User: Which surface of the target, a protein-tyrosine-phosphatase from Pseudomonadota, does this 64-residue minibinder cover?

Target sequence: MFVCTGNICRSPTAHALLAHKARAAQLEVDSAAISDEERGNPPDPRSVAEARRRGIEMPAHRARQVRASDFERFDTIVGMTGQHCAALRRLAPAGTAHRIHLLTDFADGLSGDVPDPWYGDRQAFVEAFDLIERGVDGLLAKLTAPDRA

Starting binder sequence: QLISSEKLERLYEYYAGRYKPIVEFRSMIYEFHYQGLITDRQLDYLDKKVRKRMMEHRAEARRR

Co-folded model of the target and the binder:
Amino acid sequence: MFVCTGNICRSPTAHALLAHKARAAQLEVDSAAISDEERGNPPDPRSVAEARRRGIEMPAHRARQVRASDFERFDTIVGMTGQHCAALRRLAPAGTAHRIHLLTDFADGLSGDVPDPWYGDRQAFVEAFDLIERGVDGLLAKLTAPDRA
Amino acid sequence: QLISSEKLERLYEYYAGRYKPIVEFRSMIYEFHYQGLITDRQLDYLDKKVRKRMMEHRAEARRR
């Protein structure tokens, strides 16, 4: 499960990328928000447009908040930033905090936060998408790797 | 085949009065663009207006 602040820009992009790339692998993919500001809203259409330019259809998803039950349902819960991961650790039920990961930790040579593209231009969305794709590719490789890679 | 800027302004005024309708209108103008019904320039102009109006509605809703 992917998590950002509003669940309209970054976490829907990661959700769409993994769902697209892992469609044969029967993975359950979802996304959610730390805040309720965008609850019930569709993904940001700038993120939808960037996905379409890359041949990726954004899932029919409406923004929702993270729930405690998500930590039992999903083996892997991924924040877009360190602040998201900190908020997730505060919400995590006992014994589940080990499921929380930072997206960029899955990609070799990548570190830090995925910037919020909301206040930016098209290039900000392109750059966020590229970073998210690198993290998702690393995560997918880990989720689908045999014991020996 | 292109939607005129004048028609787009009338559509904006129809949807701009409330938060949920203008959020849906924003998705509509991106769909229009994807289908080739509006130009890059028309989309950029309208998206800036719509985002500003969305922020205004949210600020109004958070009245202290």

Advisor: It covers a loop running through E38 to D44, the adjoining helix with P45, R46, A49 and R52, and loop residues R62, W118 and Y119. The binder's second helix makes most of the contacts, while its third reaches W118 and Y119. All structures and outcomes here are computed predictions, not laboratory measurements.

User: What does E24N do in the binder's second helix?

Advisor: It scores level with the starting design, which remains the running best. E24 forms a salt bridge with target R62, whereas the shorter, neutral asparagine finds no lasting partner. Binder R58 also loses its bridge to target E37, so neither pairing appears essential.

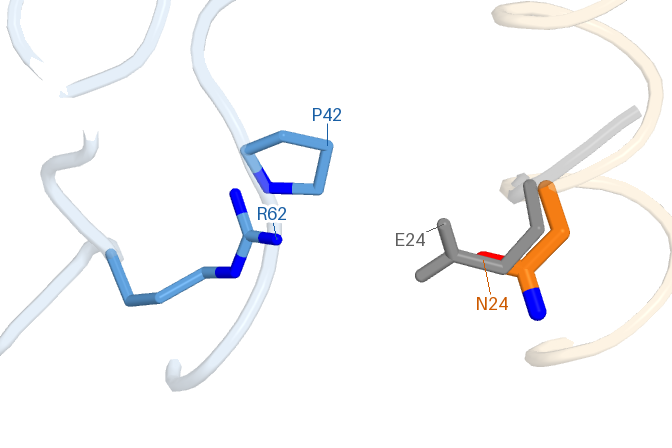
E24N near target P42 and R62, with the old side chain gray, the new one orange and target residues blue. These views use one predicted model apiece and draw its polar contacts as dashes; only those that persist from model to model count as bonds in the text.

User: And Y19K, on the same helix?

Advisor: It scores below the running best and is dropped. Y19 hydrogen-bonds to target E38. Lysine could in principle pair with that acid, but the prediction cannot place this binder reliably, suggesting that a positive charge is no substitute for tyrosine here.

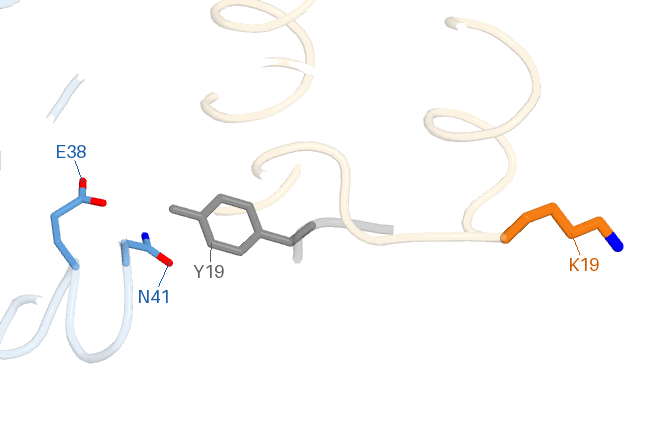
Y19K overlaid on the earlier pose, beside target E38 and N41.

User: How does V50A, in the third helix, fare?

Advisor: It comes out far ahead in the prediction and becomes the running best. Neither valine nor alanine keeps contact with the target, but other binder residues respond: R51 and M54 now rest against target W118, and R58 hydrogen-bonds to target Y119. The salt bridges from E24 to target R62 and from R58 to target E37 disappear. The smaller side chain may let the third helix settle closer to the aromatic pair.

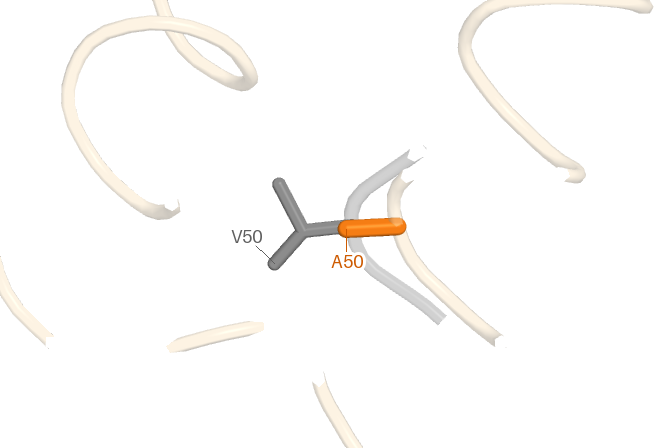
V50A, with no target residue near enough to draw.

User: With A50 carried forward, what about Y34R?

Advisor: Y34R is predicted to be severely damaging and is discarded. The tyrosine, on the second helix, lies against target R52, and with arginine there the binder has no dependable placement. Replacing an aromatic face with a positive charge beside another arginine plausibly causes repulsion.

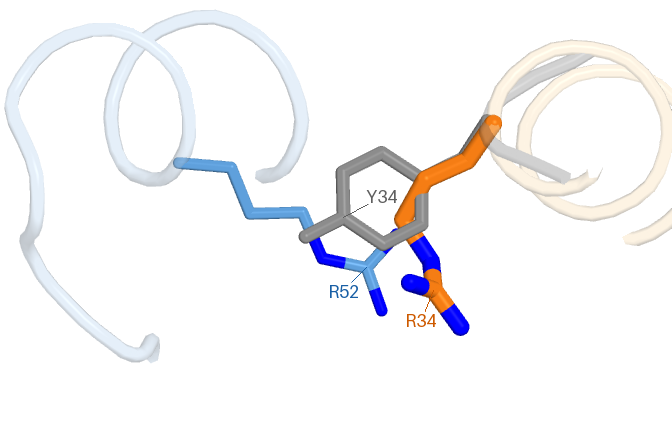
Y34R superimposed on the earlier pose, next to target R52.

User: What happens with V23L in the second helix?

Advisor: The design scores far below the running best. Valine sits against target N41 and P42, and leucine reaches P45 as well. Binder R51 gains contact with target R46, but M54 leaves target W118 and R58 loses its hydrogen bond to target Y119. Extra bulk here may disturb the seating of the third helix.

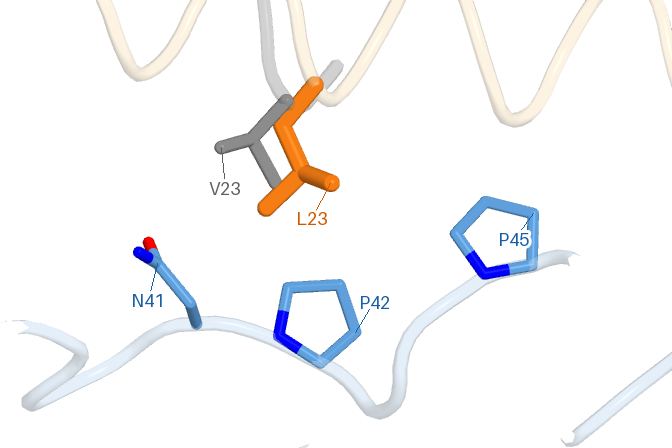
V23L with target N41, P42 and P45.

User: How about Y19L+R26F, both in the second helix?

Advisor: The pair comes out far behind in the prediction. Leucine gives up the tyrosine's hydrogen bond and packing with target E38. Phenylalanine lies against target P45 and R46 but cannot keep the arginine's salt bridge to D44. The binder shifts: its V23 moves from target N41 and P42 to P45, its Y30 leaves P45, and its Y30 and L43 meet target R122. Either mutation could be responsible.

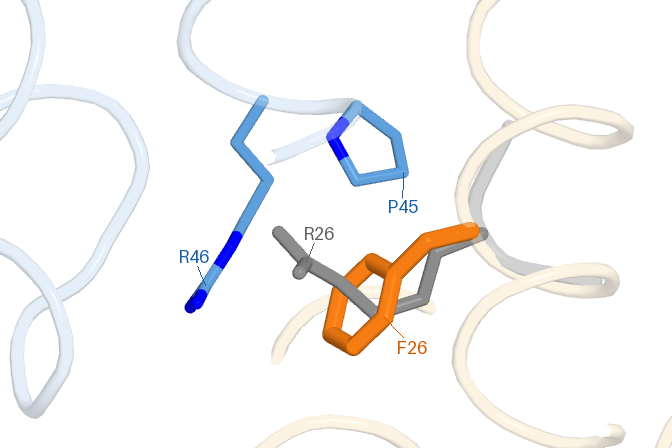
R26F by target P45 and R46, with the old binder overlaid on the new pose.

User: What does S27R+R58E give?

Advisor: A design that scores far below the running best and cannot be placed with confidence. S27, on the second helix, only grazes target P42 and P45. R58, on the third, forms a salt bridge with target E38, leans on W118 and hydrogen-bonds to Y119. Arginine at 27 might crowd the prolines and glutamate at 58 might repel E38, but the effects cannot be separated.

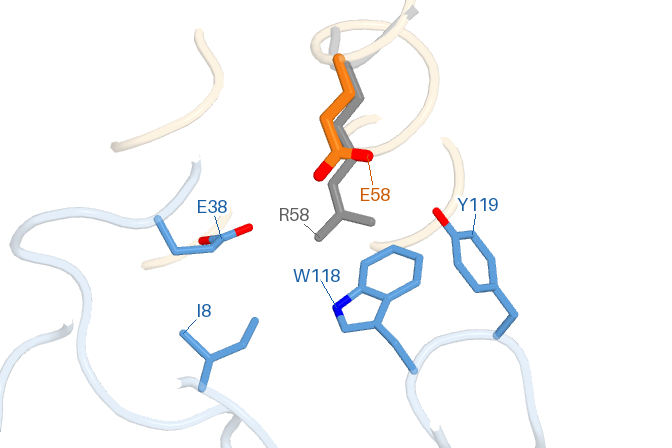
R58E laid over the earlier pose, among target I8, E38, W118 and Y119.

User: And R26W by itself?

Advisor: It is predicted to be damaging. Arginine pairs with target D44 and touches P45, though it sits near the like charge of R46. Tryptophan covers these residues without a salt bridge. Binder E24 regains target R62, but binder R51 and M54 both lose target W118, so the large ring may hold the third helix away.

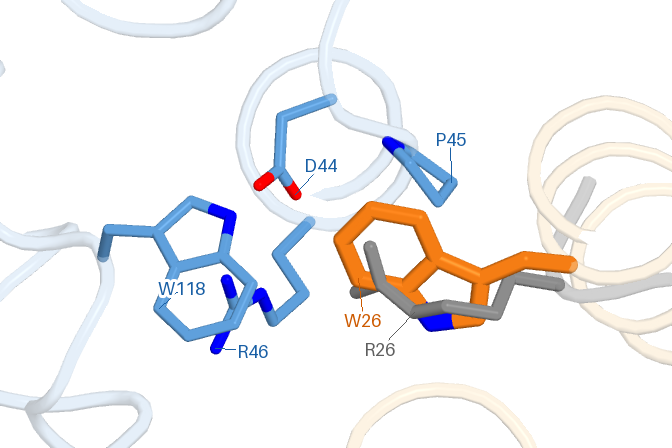
R26W with target D44, P45, R46 and W118.

User: Where does K20Y+M54W land?

Advisor: Far behind the running best in the prediction. K20, on the second helix, hydrogen-bonds to the backbone of target R39, while tyrosine makes no stable contact. Tryptophan at 54 keeps target W118 and adds E38, but binder Y19 loses E38 and V23 loses target N41. New contacts from binder R51 to target R46 and R58 to target E37 evidently do not compensate. Tryptophan may displace Y19, though neither mutation is isolated.

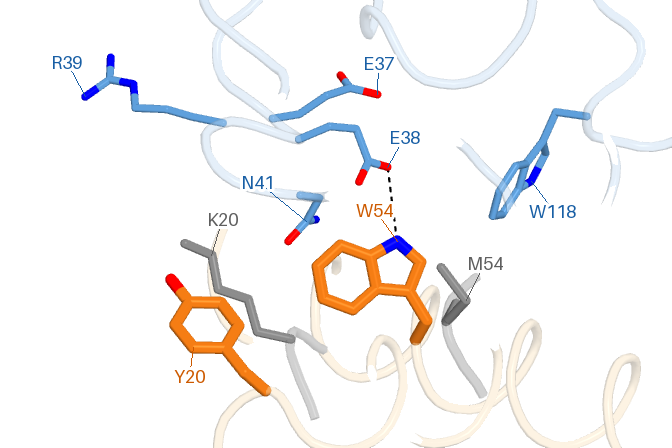
K20Y+M54W amid target E37, E38, R39, N41 and W118.

User: What is the result for V23R?

Advisor: It is predicted to be highly damaging. The compact valine fits against target N41 and P42, whereas arginine leaves the binder's position uncertain. Together with V23L, this suggests there is little room for a longer side chain, charged or not.

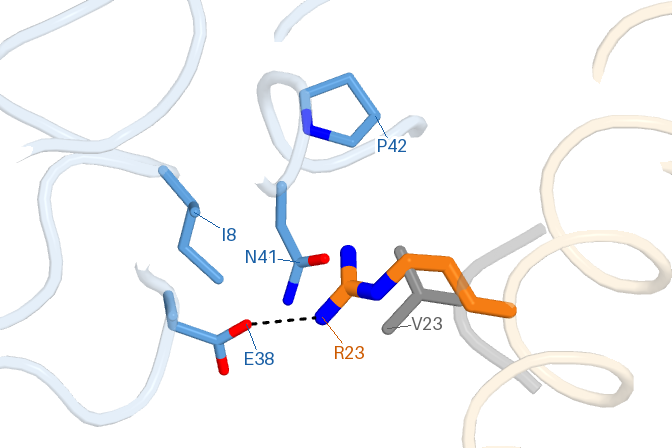
V23R with target I8, E38, N41 and P42.

User: How does A16E+R26W compare?

Advisor: It scores below the running best, as R26W does alone. Position 16, in the first helix, has no persistent target contact with either side chain. Tryptophan again trades the bridge to target D44 for packing, binder E24 regains target R62, and binder R51 and M54 lose target W118. A16E seems to change little.

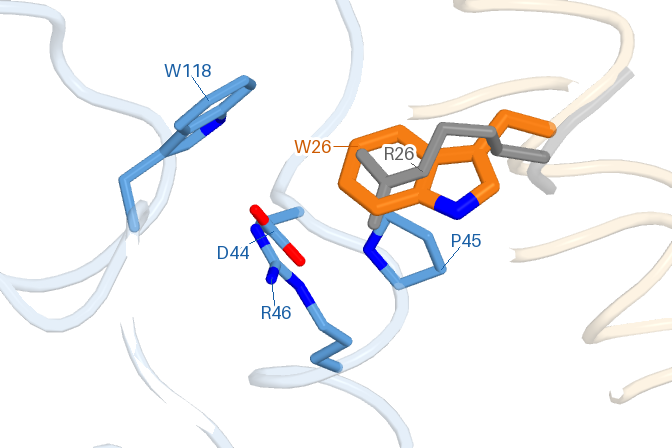
R26W in this design, beside target D44, P45, R46 and W118.

User: What about R26H+R51M?

Advisor: This design scores above the running best and replaces it, so both mutations join A50. Each arginine sits close to the positive charge of target R46. Now histidine rests against target P45 and R46, and methionine adds R46 while keeping W118. The salt bridge to target D44 goes, as do binder V23's contact with target P42 and R58's hydrogen bond to target Y119. Relieving repulsion probably outweighs those losses, though neither mutation can take sole credit.

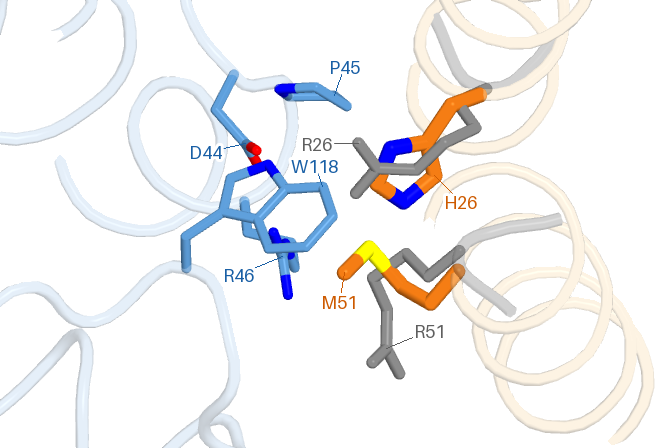
R26H+R51M with target D44, P45, R46 and W118.

User: On that background, what does E24Y+Y30F do?

Advisor: It is predicted to be tolerated, with no clear gain, so the running best stands. E24 pairs with target R62 in this background, and tyrosine gives that up without a replacement. Phenylalanine at 30, on the second helix, covers target P45, R46 and A49 just as tyrosine does, suggesting that the ring matters more than the hydroxyl.

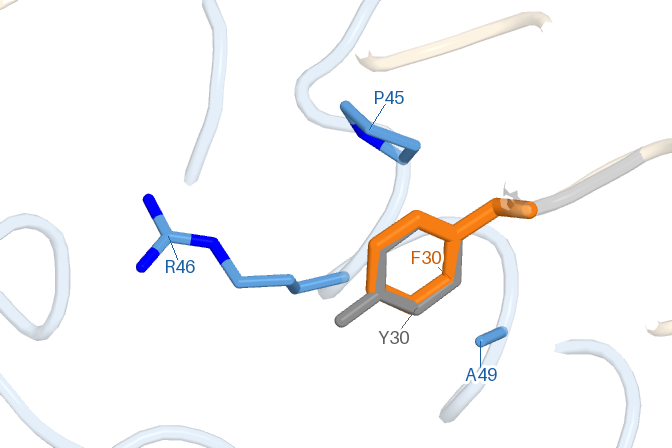
Y30F against target P45, R46 and A49.

User: And Y19E+E24S?

Advisor: It falls far behind in the prediction. Glutamate at 19 loses the hydrogen bond and packing with target E38, and serine loses the bridge to target R62. Since other replacements at 24 are tolerated, Y19E is the likelier cause, removing a ring and perhaps setting one acid against another.

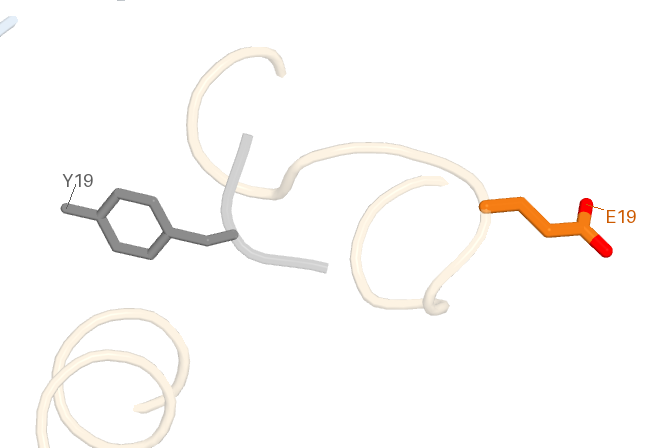
Y19E with the old binder overlaid on the new pose and no target residue near enough to draw.

User: How does I22L+M54L turn out?

Advisor: It is predicted to be advantageous, and both mutations enter the running best. Position 22, on the second helix, has no sustained target contact before or after. Leucine at 54 touches target W118 as methionine does, and binder V23 recovers target P42. A subtly improved fit is possible, but the contacts do not reveal which mutation helps.

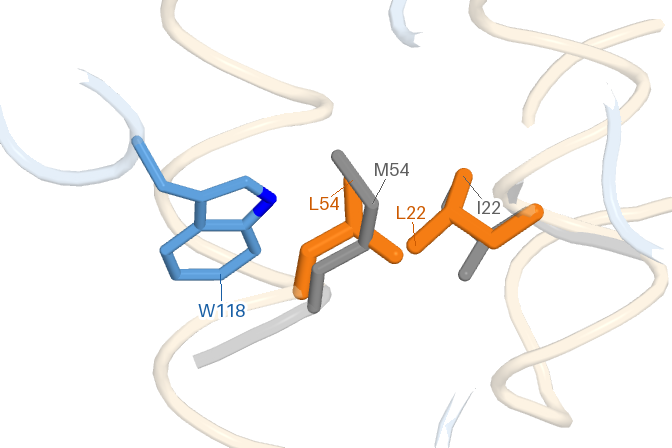
I22L+M54L with target W118.

User: What comes of H26W+L54Y?

Advisor: It scores far below the running best. Histidine's contacts with target P45 and R46, and leucine's with W118, give way to a complex with no reliable arrangement. Both replacements are larger, so crowding is a reasonable inference, consistent with the earlier tryptophans at these positions.

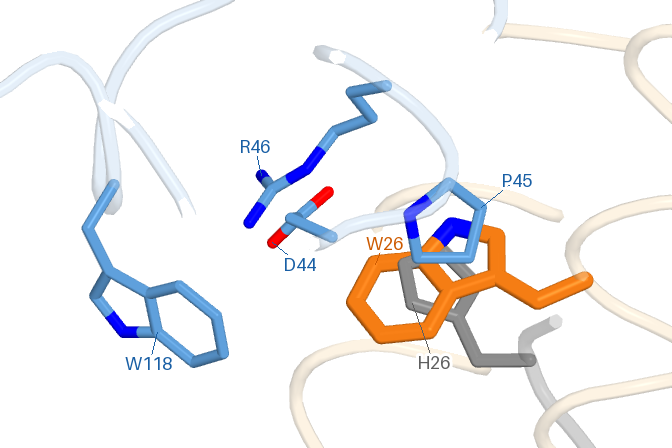
H26W overlaid on the earlier pose, by target D44, P45, R46 and W118.

User: And E24K+H26N?

Advisor: The combination is predicted to be very damaging and is not kept. Lysine loses the salt bridge to target R62 and carries the same charge as that residue. Asparagine keeps target P45 but loses R46, and binder V23 slips off target P42. The charge reversal, the missing ring or both could account for it.

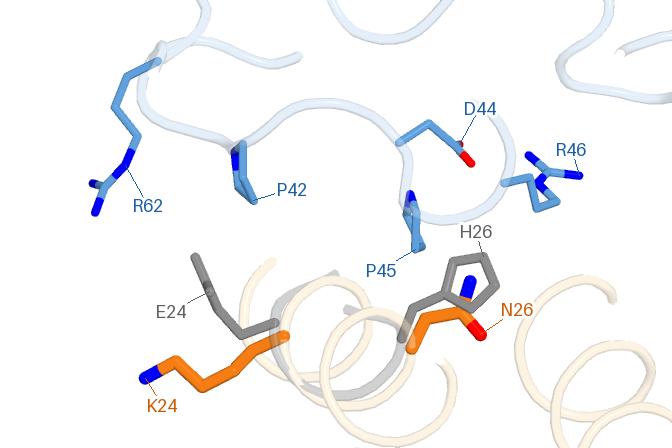
E24K+H26N with target P42, D44, P45, R46 and R62.

User: Which design is best overall?

Advisor: The one carrying I22L+R26H+V50A+R51M+M54L, which scores far above the start and has a confidently predicted interface.

Its sequence: QLISSEKLERLYEYYAGRYKPLVEFHSMIYEFHYQGLITDRQLDYLDKKAMKRLMEHRAEARRR

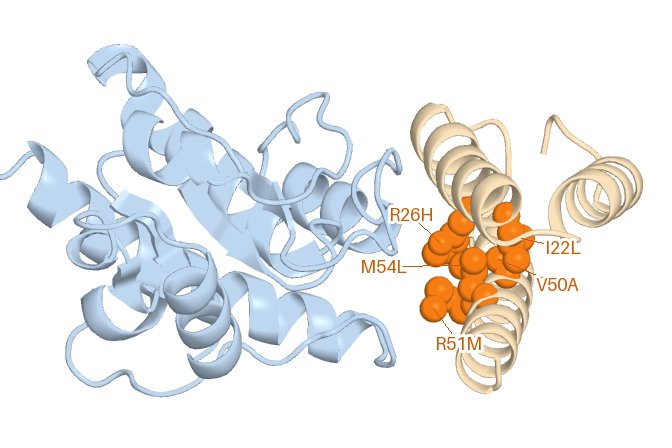
The whole final complex, with the target pale blue, the binder pale orange and side chains that differ from the start as orange spheres.

User: What does this target want from a binder?

Advisor: Along the binder's second helix, the predictions favor tyrosine at 19 for target E38, a hydrogen-bond donor such as K20 for the backbone of target R39, and a compact valine at 23 against target N41 and P42. A modest ring such as H26, with tyrosine or phenylalanine at 30, covers target P45 and R46. Binder E31 and Y34 offer target R52 an acid and an aromatic face. The salt bridge from binder E24 appears dispensable.

On the third helix, they favor aliphatic side chains at 51, 54 and 55 around target W118, with M51 also reaching target R46 and M55 target Y119. Binder R58 supplies a positive partner for target E38, and a small alanine at 50 seems to help indirectly.

They disfavor longer side chains at 23, tryptophan at 26, and charged replacements for the tyrosines at 19 and 34. Paired mutations also suggest, less firmly, avoiding large rings at 54, an acid at 58 and positive charge beside target R46.